# Minibinder design review: SCP2 domain-containing protein

The target was an SCP2 domain-containing protein from Burkholderiales.

Target sequence: MTKIEAIKRINDRLGKPALTDKNTHFSSVVAYGTDEGWWLKIPFLTFKQDLHFVLNNEKTKSFQHLTIKGGQILSPAMKFRSTDGAADAFMTAAAPKRLIDLLQGGSKYNFTKHVVSEYRY

Starting binder sequence: NSGGLYVAKLSPAEAKELAARTNKTVKRLPDKAYDESLSEATRQRALKLWLDALEIHEALPAGLANYAATGKPKVVFKGSLPEVIAKIKELEAQ

A model of the two together, with the target as the first chain:
């Protein structure tokens, strides 16, 4: 599943072009240390806007769609680990129903409430 | 439509100095945004100003390159640049 294909499938289900390349962060499962999961690099400038995450898993042939309203993760309570003007976050695929940022020194934010749908392919 | 004010009104030397200032500010404002000794209102203000400074910081190199190549400024920040800088200086003094 590619980013473009996932966006098309989500927009087809919504019946409108809500997701774009600019407002959607796509991640497939990758290795990270002894874990595997979704690495996200989210430019801080996009925190003011509505965001979409698409978390793709090639092994399960599925992806999850998350929505975040503008400003929801722009908070003093959520200090993300960062590089070059972007927040870094990592969520383990071993617990796909508990999407917590597990990066050492990261936000510890639980994204699970932002899941709106799951798609199988 | 050009919404960016500071690239159109700055010499290359002034824009270079602004880039250095905003880089310093981008590195410093998160310390205030996450400083638990400060009020929540102050931390929220610091976070908002950090993003404004970051927007300027991220846009200036491209604006300077475009200006150098074409003599025409590019939109890099929509807003009052002097007002944003003044608010950053005020917050840093707290």
């Amino acid at each position: 599943m590619t980013k473009i294909e996932a966006i098309k499938r989500i927009n087809d289900r919504l019946g409108k072009p809500a997701l774009t390349d600019k407002n959607t962060h796509f991640s497939s499962v990758v290795a990270y240390g002894t874990d595997e999961g979704w690495w996200l690099k989210i430019p801080f400038l996009t925190f003011k806007q509505d965001l979409h995450f698409v978390l793709n898993n090639e092994k399960t042939k599925s992806f999850q769609h998350l929505t975040i309203k503008g400003g929801q993760i722009l908070s003093p309570a959520m200090k993300f680990r960062s590089t070059d003007g972007a927040a870094d976050a990592f969520m383990t695929a071993a617990a796909p129903k508990r999407l917590i940022d597990l990066l050492q020194g990261g936000s510890k934010y639980n994204f699970t409430k932002h899941v709106v749908s799951e798609y199988r392919y | 439509n050009s919404g960016g004010l500071y690239v159109a009104k700055l010499s290359p030397a002034e824009a270079k100095e602004l880039a250095a200032r905003t880089n310093k500010t981008v590195k410093r404002l998160p310390d205030k945004a996450y400083d638990e000794s400060l009020s929540e209102a102050t931390r929220q203000r610091a976070l908002k100003l950090w993003l404004d400074a970051l927007e300027i910081h991220e846009a200036l190199p491209a604006g300077l390159a475009n200006y150098a190549a074409t003599g025409k400024p590019k939109v890099v920040f929509k807003g009052s640049l002097p007002e944003v800088i003044a608010k950053i200086k005020e917050l840093e003094a707290q």

All structures and binding effects described here were predicted by computation, and none was measured.

## 1. Candidate L51S

L51S put a small polar side chain in place of a leucine in binder helix 2. The starting design, which was the first running best, had no reliable pose on the target, so none of its residues had assignable contacts. The mutation led to a loss of predicted affinity. The candidate also lacked a reliable pose, although the removal of hydrophobic surface was a plausible cause.

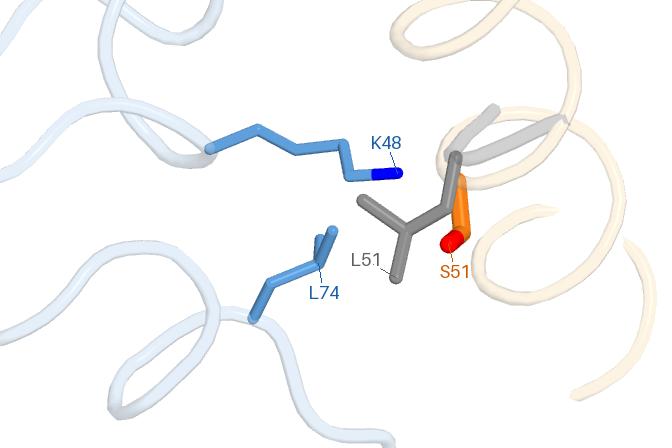
L51S with target K48 and L74, the earlier binder overlaid on the candidate's pose (old side chain gray, new one orange, target residues blue). Dashes in these pictures mark polar contacts in a single prediction; the text follows the consensus of the predictions, so the two can differ.

## 2. Candidate L47I

L47I exchanged another helix 2 leucine, with no known partners, for its isomer. The predicted effect on binding was detrimental. No dependable contacts emerged. Isoleucine is similarly hydrophobic but branches nearer the backbone, which may have suited the helix less well.

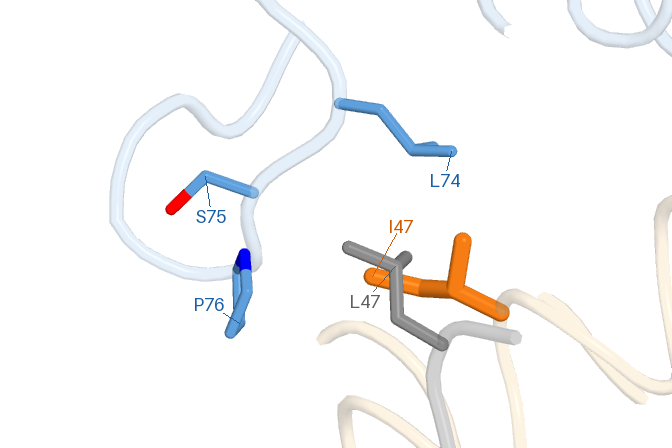
L47I beside target L74, S75 and P76.

## 3. Candidate L51E

L51E placed a negative charge at binder position 51, whose contacts were still undefined. In silico, affinity declined relative to the running best. The placement stayed uncertain, but the result matched that of serine and suggested a need for leucine's nonpolar side chain.

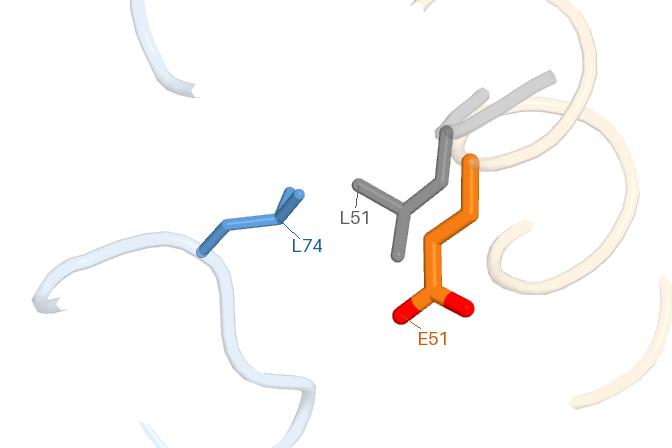
L51E with target L74, the earlier binder overlaid on the candidate's pose.

## 4. Candidate Y34E

Y34E replaced a tyrosine in binder helix 1, also without established partners, with a flexible acid. In summary, the prediction was a setback. There were no trustworthy contacts to explain it, though either the missing ring or the added charge could have mattered.

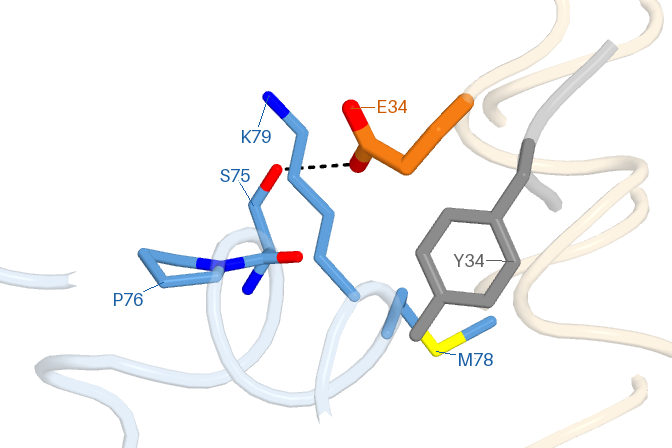
Y34E near target S75, P76, M78 and K79.

## 5. Candidate Y34Q

Y34Q gave the same tyrosine's place to a neutral amide. Against the running best, it was predicted to make a poorer binder. The pose remained unresolved. Since glutamine and glutamate both fell short, losing the tyrosine seemed a likelier cause than charge alone.

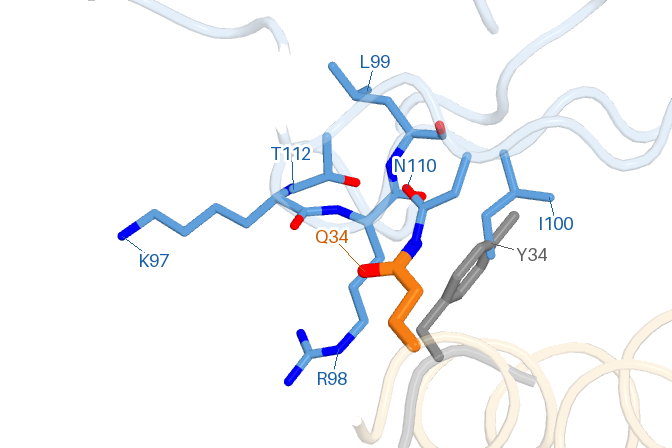
Y34Q with target K97, R98, L99 and I100, the earlier binder overlaid on the candidate's pose.

## 6. Candidate Y34D/L54I

Y34D/L54I combined a short acid in helix 1 with a β-branched residue in helix 2, at positions with no defined contacts. The pair was notable for impairing modelled binding. It gave no credible pose, and although the result fitted the earlier tyrosine replacements, the share of each mutation could not be separated.

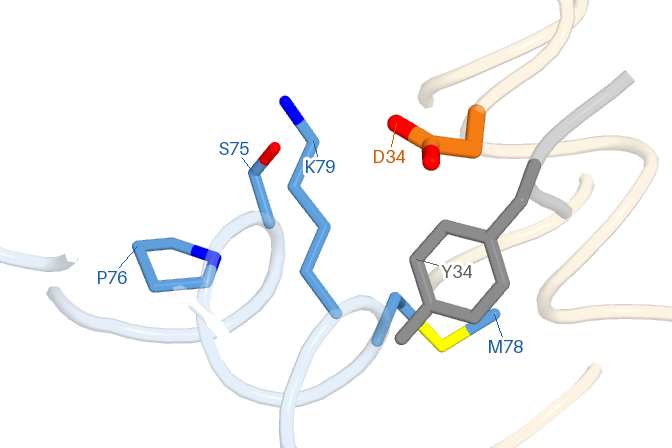
Y34D near target S75, P76, M78 and K79.

## 7. Candidate W50Y/L54F

W50Y/L54F shrank one aromatic side chain in helix 2 and introduced another a turn away. Neither original residue had known partners. The result was a loss of predicted affinity. With the binder's placement still doubtful, contacts explained nothing, and either mutation could have been responsible.

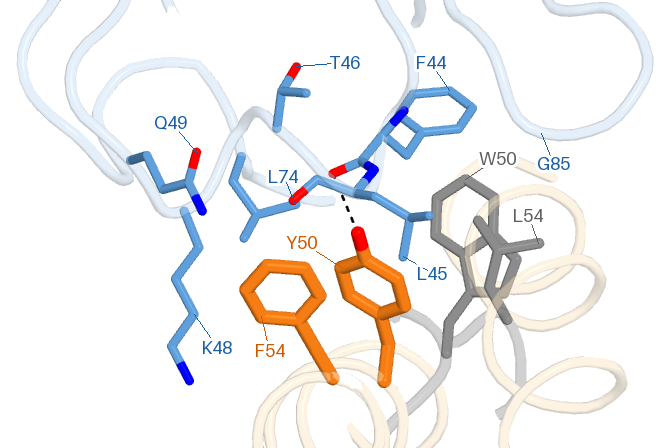
W50Y/L54F with target residues including F44, L45, K48, L74 and G85.

## 8. Candidate L47T

L47T put a smaller, more polar residue at binder position 47, where the leucine's contacts remained unknown. Its computed effect on binding was unfavorable. No settled pose appeared. Threonine shares isoleucine's β-branching, so both results may have reflected a preference for leucine's shape or helix-forming tendency.

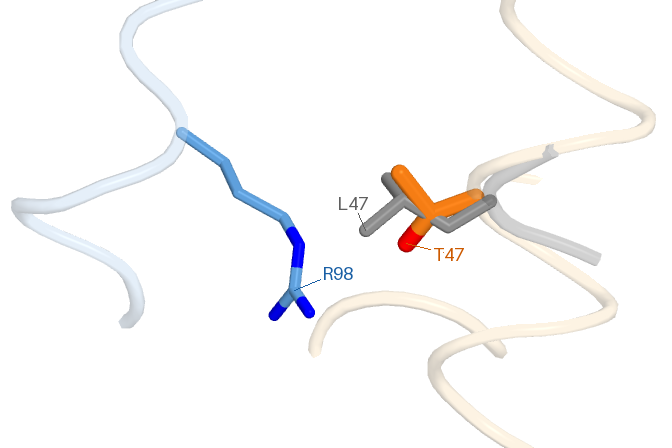
L47T with target R98, the earlier binder overlaid on the candidate's pose.

## 9. Candidate P61K

P61K replaced a helix 2 proline, which had no assignable contacts, with lysine. In silico, affinity improved greatly over the running best, and the mutation was carried forward.

The binder now had a well-defined pose, yet its K61 made no consistent contact with the target, so the benefit was probably indirect. Proline lacks the backbone amide hydrogen needed for helical hydrogen bonding, and replacing it may have let helix 2 present its other side chains in a better arrangement. Whether lysine itself mattered was not tested.

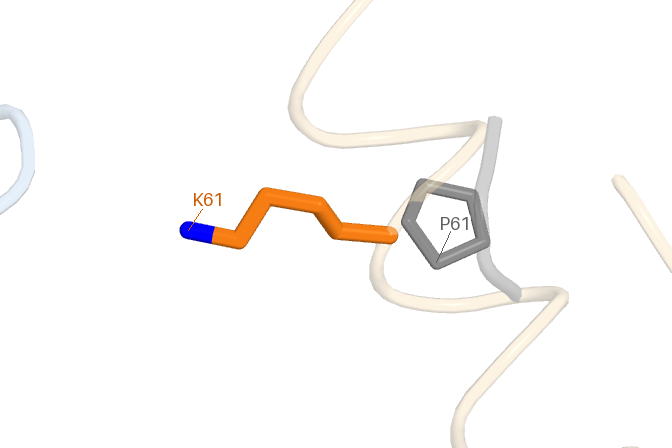
P61K, with no target residue near enough to be drawn.

## 10. Candidate L54N

L54N introduced a polar amide into helix 2 of the running best, where L54 rested against target F44 and L45. The prediction amounted to a large setback. The candidate could no longer be placed reliably. Asparagine was probably a poor partner for those hydrophobic side chains, since burying an amide without hydrogen bonds is costly.

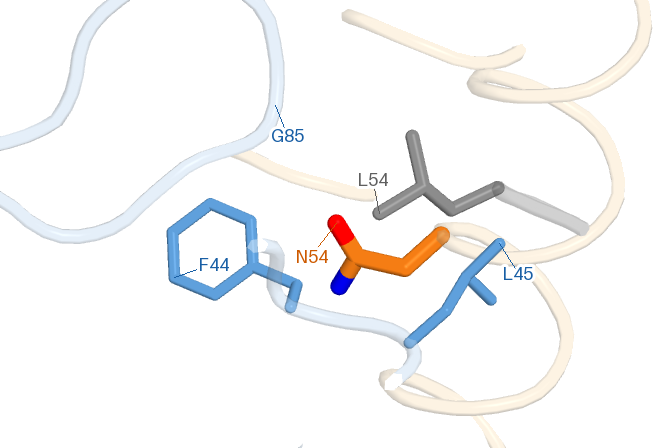
L54N beside target F44, L45 and G85.

## 11. Candidate Y34F/L54M

Y34F/L54M removed the hydroxyl from binder Y34, which lay against target P76 and K79, and substituted methionine for the leucine touching target F44 and L45. The pair was predicted to make a far poorer binder than the running best. The defined pose disappeared even though both mutations were conservative. The hydroxyl, the leucine's shape or both may have been needed.

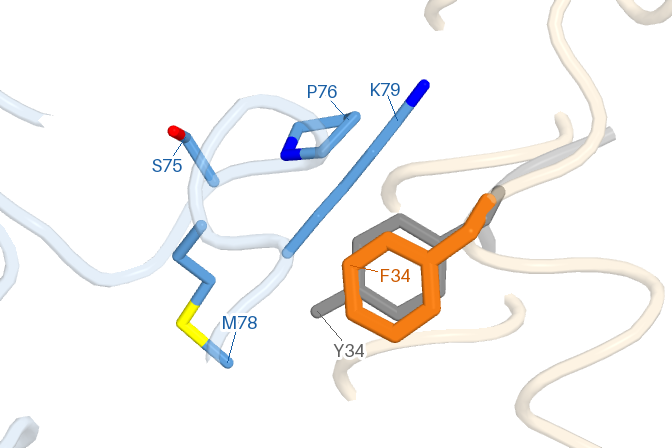
Y34F near target S75, P76, M78 and K79.

## 12. Candidate L51Y

L51Y enlarged the helix 2 leucine that sat among target F44, K48 and L74. It deserved attention because it severely impaired predicted binding. No dependable pose remained. Together with the serine and glutamate results, this suggested a site fitted to a medium-sized aliphatic side chain, with tyrosine too bulky or too polar.

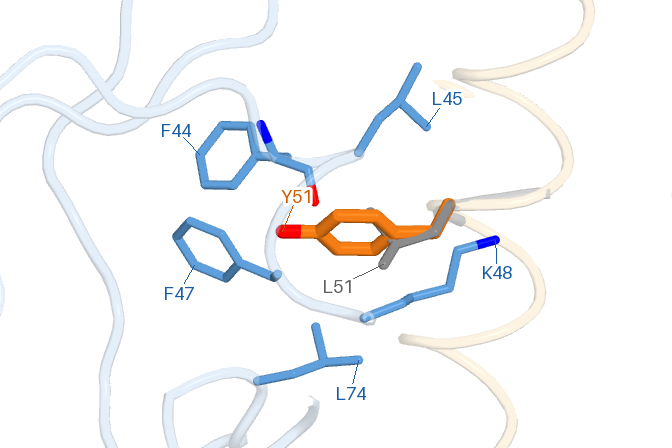
L51Y overlaid on the earlier design's pose, with target F44, L45, F47, K48 and L74.

## 13. Candidate A33F

A33F added a phenyl ring to a helix 1 alanine that only grazed target P76. It produced a large loss of predicted affinity. The binder's position became uncertain, and the alanine's marginal contact did not explain why. The ring may have disturbed the binder's own packing or the neighboring Y34.

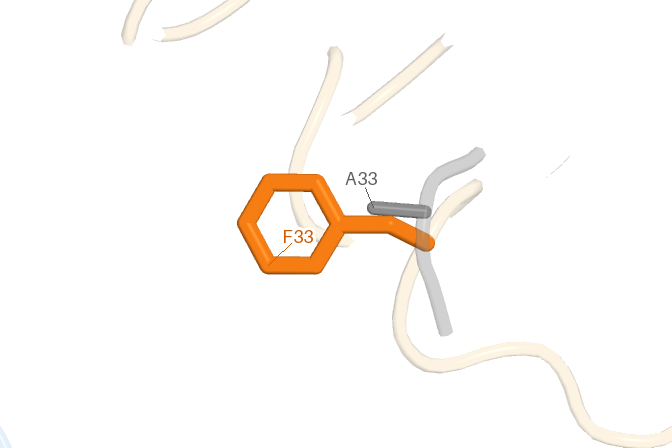
A33F, with no target residue near enough to be drawn.

## 14. Candidate K48D/W50F

K48D/W50F altered two helix 2 residues. Binder K48 had no persistent target contact, while binder W50 leaned on target F44. The predicted effect on binding was favorable, and both mutations joined P61K in the running best.

Binder D48 formed a salt bridge with target K48, and binder F50 kept the contact with target F44. Elsewhere, binder Q44 gained a hydrogen bond to the backbone of target L74 but stopped touching target P76, and binder E55 lost its contact with target L45. Turning a like charge into an opposite one near the target's lysine was a plausible source of the gain, but neither mutation was tested alone.

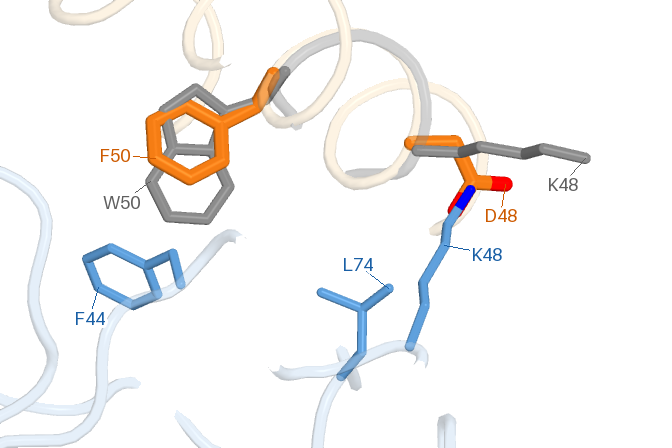
K48D/W50F in the binder, beside target F44, K48 and L74.

## 15. Candidate E40W

E40W placed a large aromatic side chain in helix 2, where the glutamate had only brushed target P76. Computed affinity improved over the running best, and the mutation was kept.

Binder W40 lay against target P76 and A77, and binder Q44 regained its contact with target P76. The broad indole ring probably covered these small nonpolar loop residues better than a charged glutamate could.

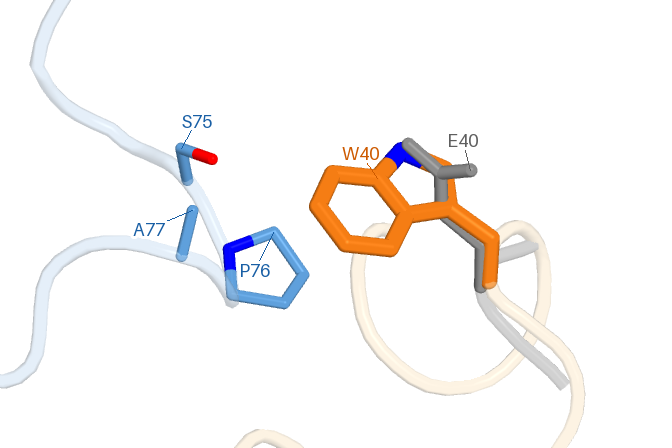
E40W beside target S75, P76 and A77.

## 16. Candidate E36K/L51E

E36K/L51E reversed the charge of a binder loop residue with no stable target contact and put an acid in place of the leucine contacting target F44, K48 and L74. Overall, the prediction was a major setback, and the running best stood.

The candidate had no reliable pose. L51E was the likelier cause, since it had also lowered predicted affinity alone in the starting design, but a contribution from E36K could not be excluded. Any attraction to target K48 apparently did not make up for the lost hydrophobic packing.

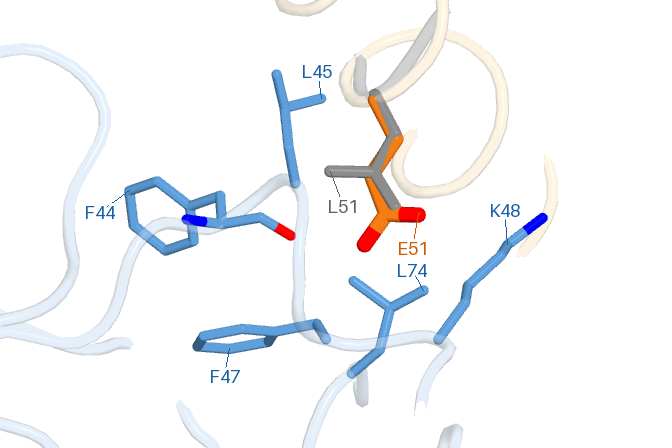
L51E overlaid on the earlier design's pose, with target F44, L45, F47, K48 and L74.

## The final design

The best of the series was E40W/K48D/W50F/P61K, reached in candidate 15. It ranked far above the starting design in predicted binding, and its interface was modelled with confidence.

Final binder sequence: NSGGLYVAKLSPAEAKELAARTNKTVKRLPDKAYDESLSWATRQRALDLFLDALEIHEALKAGLANYAATGKPKVVFKGSLPEVIAKIKELEAQ

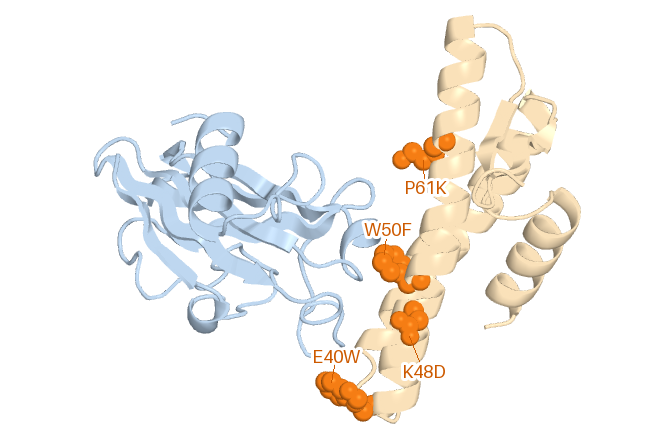
The whole final complex, with the target pale blue, the binder pale orange and the side chains that differ from the start as orange spheres.

## What this target wanted from a binder

The predictions favored a hydrophobic face on binder helix 2. Binder F50, L51 and L54 gathered around target F44, with L51 also reaching target K48 and L74, and L54 reaching target L45 and G85. Binder L47 lay along target L74, S75 and P76, while binder E58 touched target L45. Every candidate that replaced a leucine at 47, 51 or 54 ranked lower, whereas position 50 accommodated either tryptophan or phenylalanine.

Around the target's P76 loop, the models favored aromatic side chains at binder positions 34 and 40. Y34 contacted target P76 and K79 and hydrogen-bonded to the backbone of target M78, while W40 covered target P76 and A77. Binder R43 and Q44 also met target P76, and Q44 hydrogen-bonded to the backbone of target L74. An acid at binder position 48 complemented target K48, although its benefit was seen only alongside W50F.

The predictions argued against proline at binder position 61, a bulky ring at 33, acids or amides at 34, β-branched residues at 47, and polar replacements at 51 or 54. They favored keeping the three leucines and the tyrosine, on a helical scaffold able to present them, and adding contact at the edges of that core.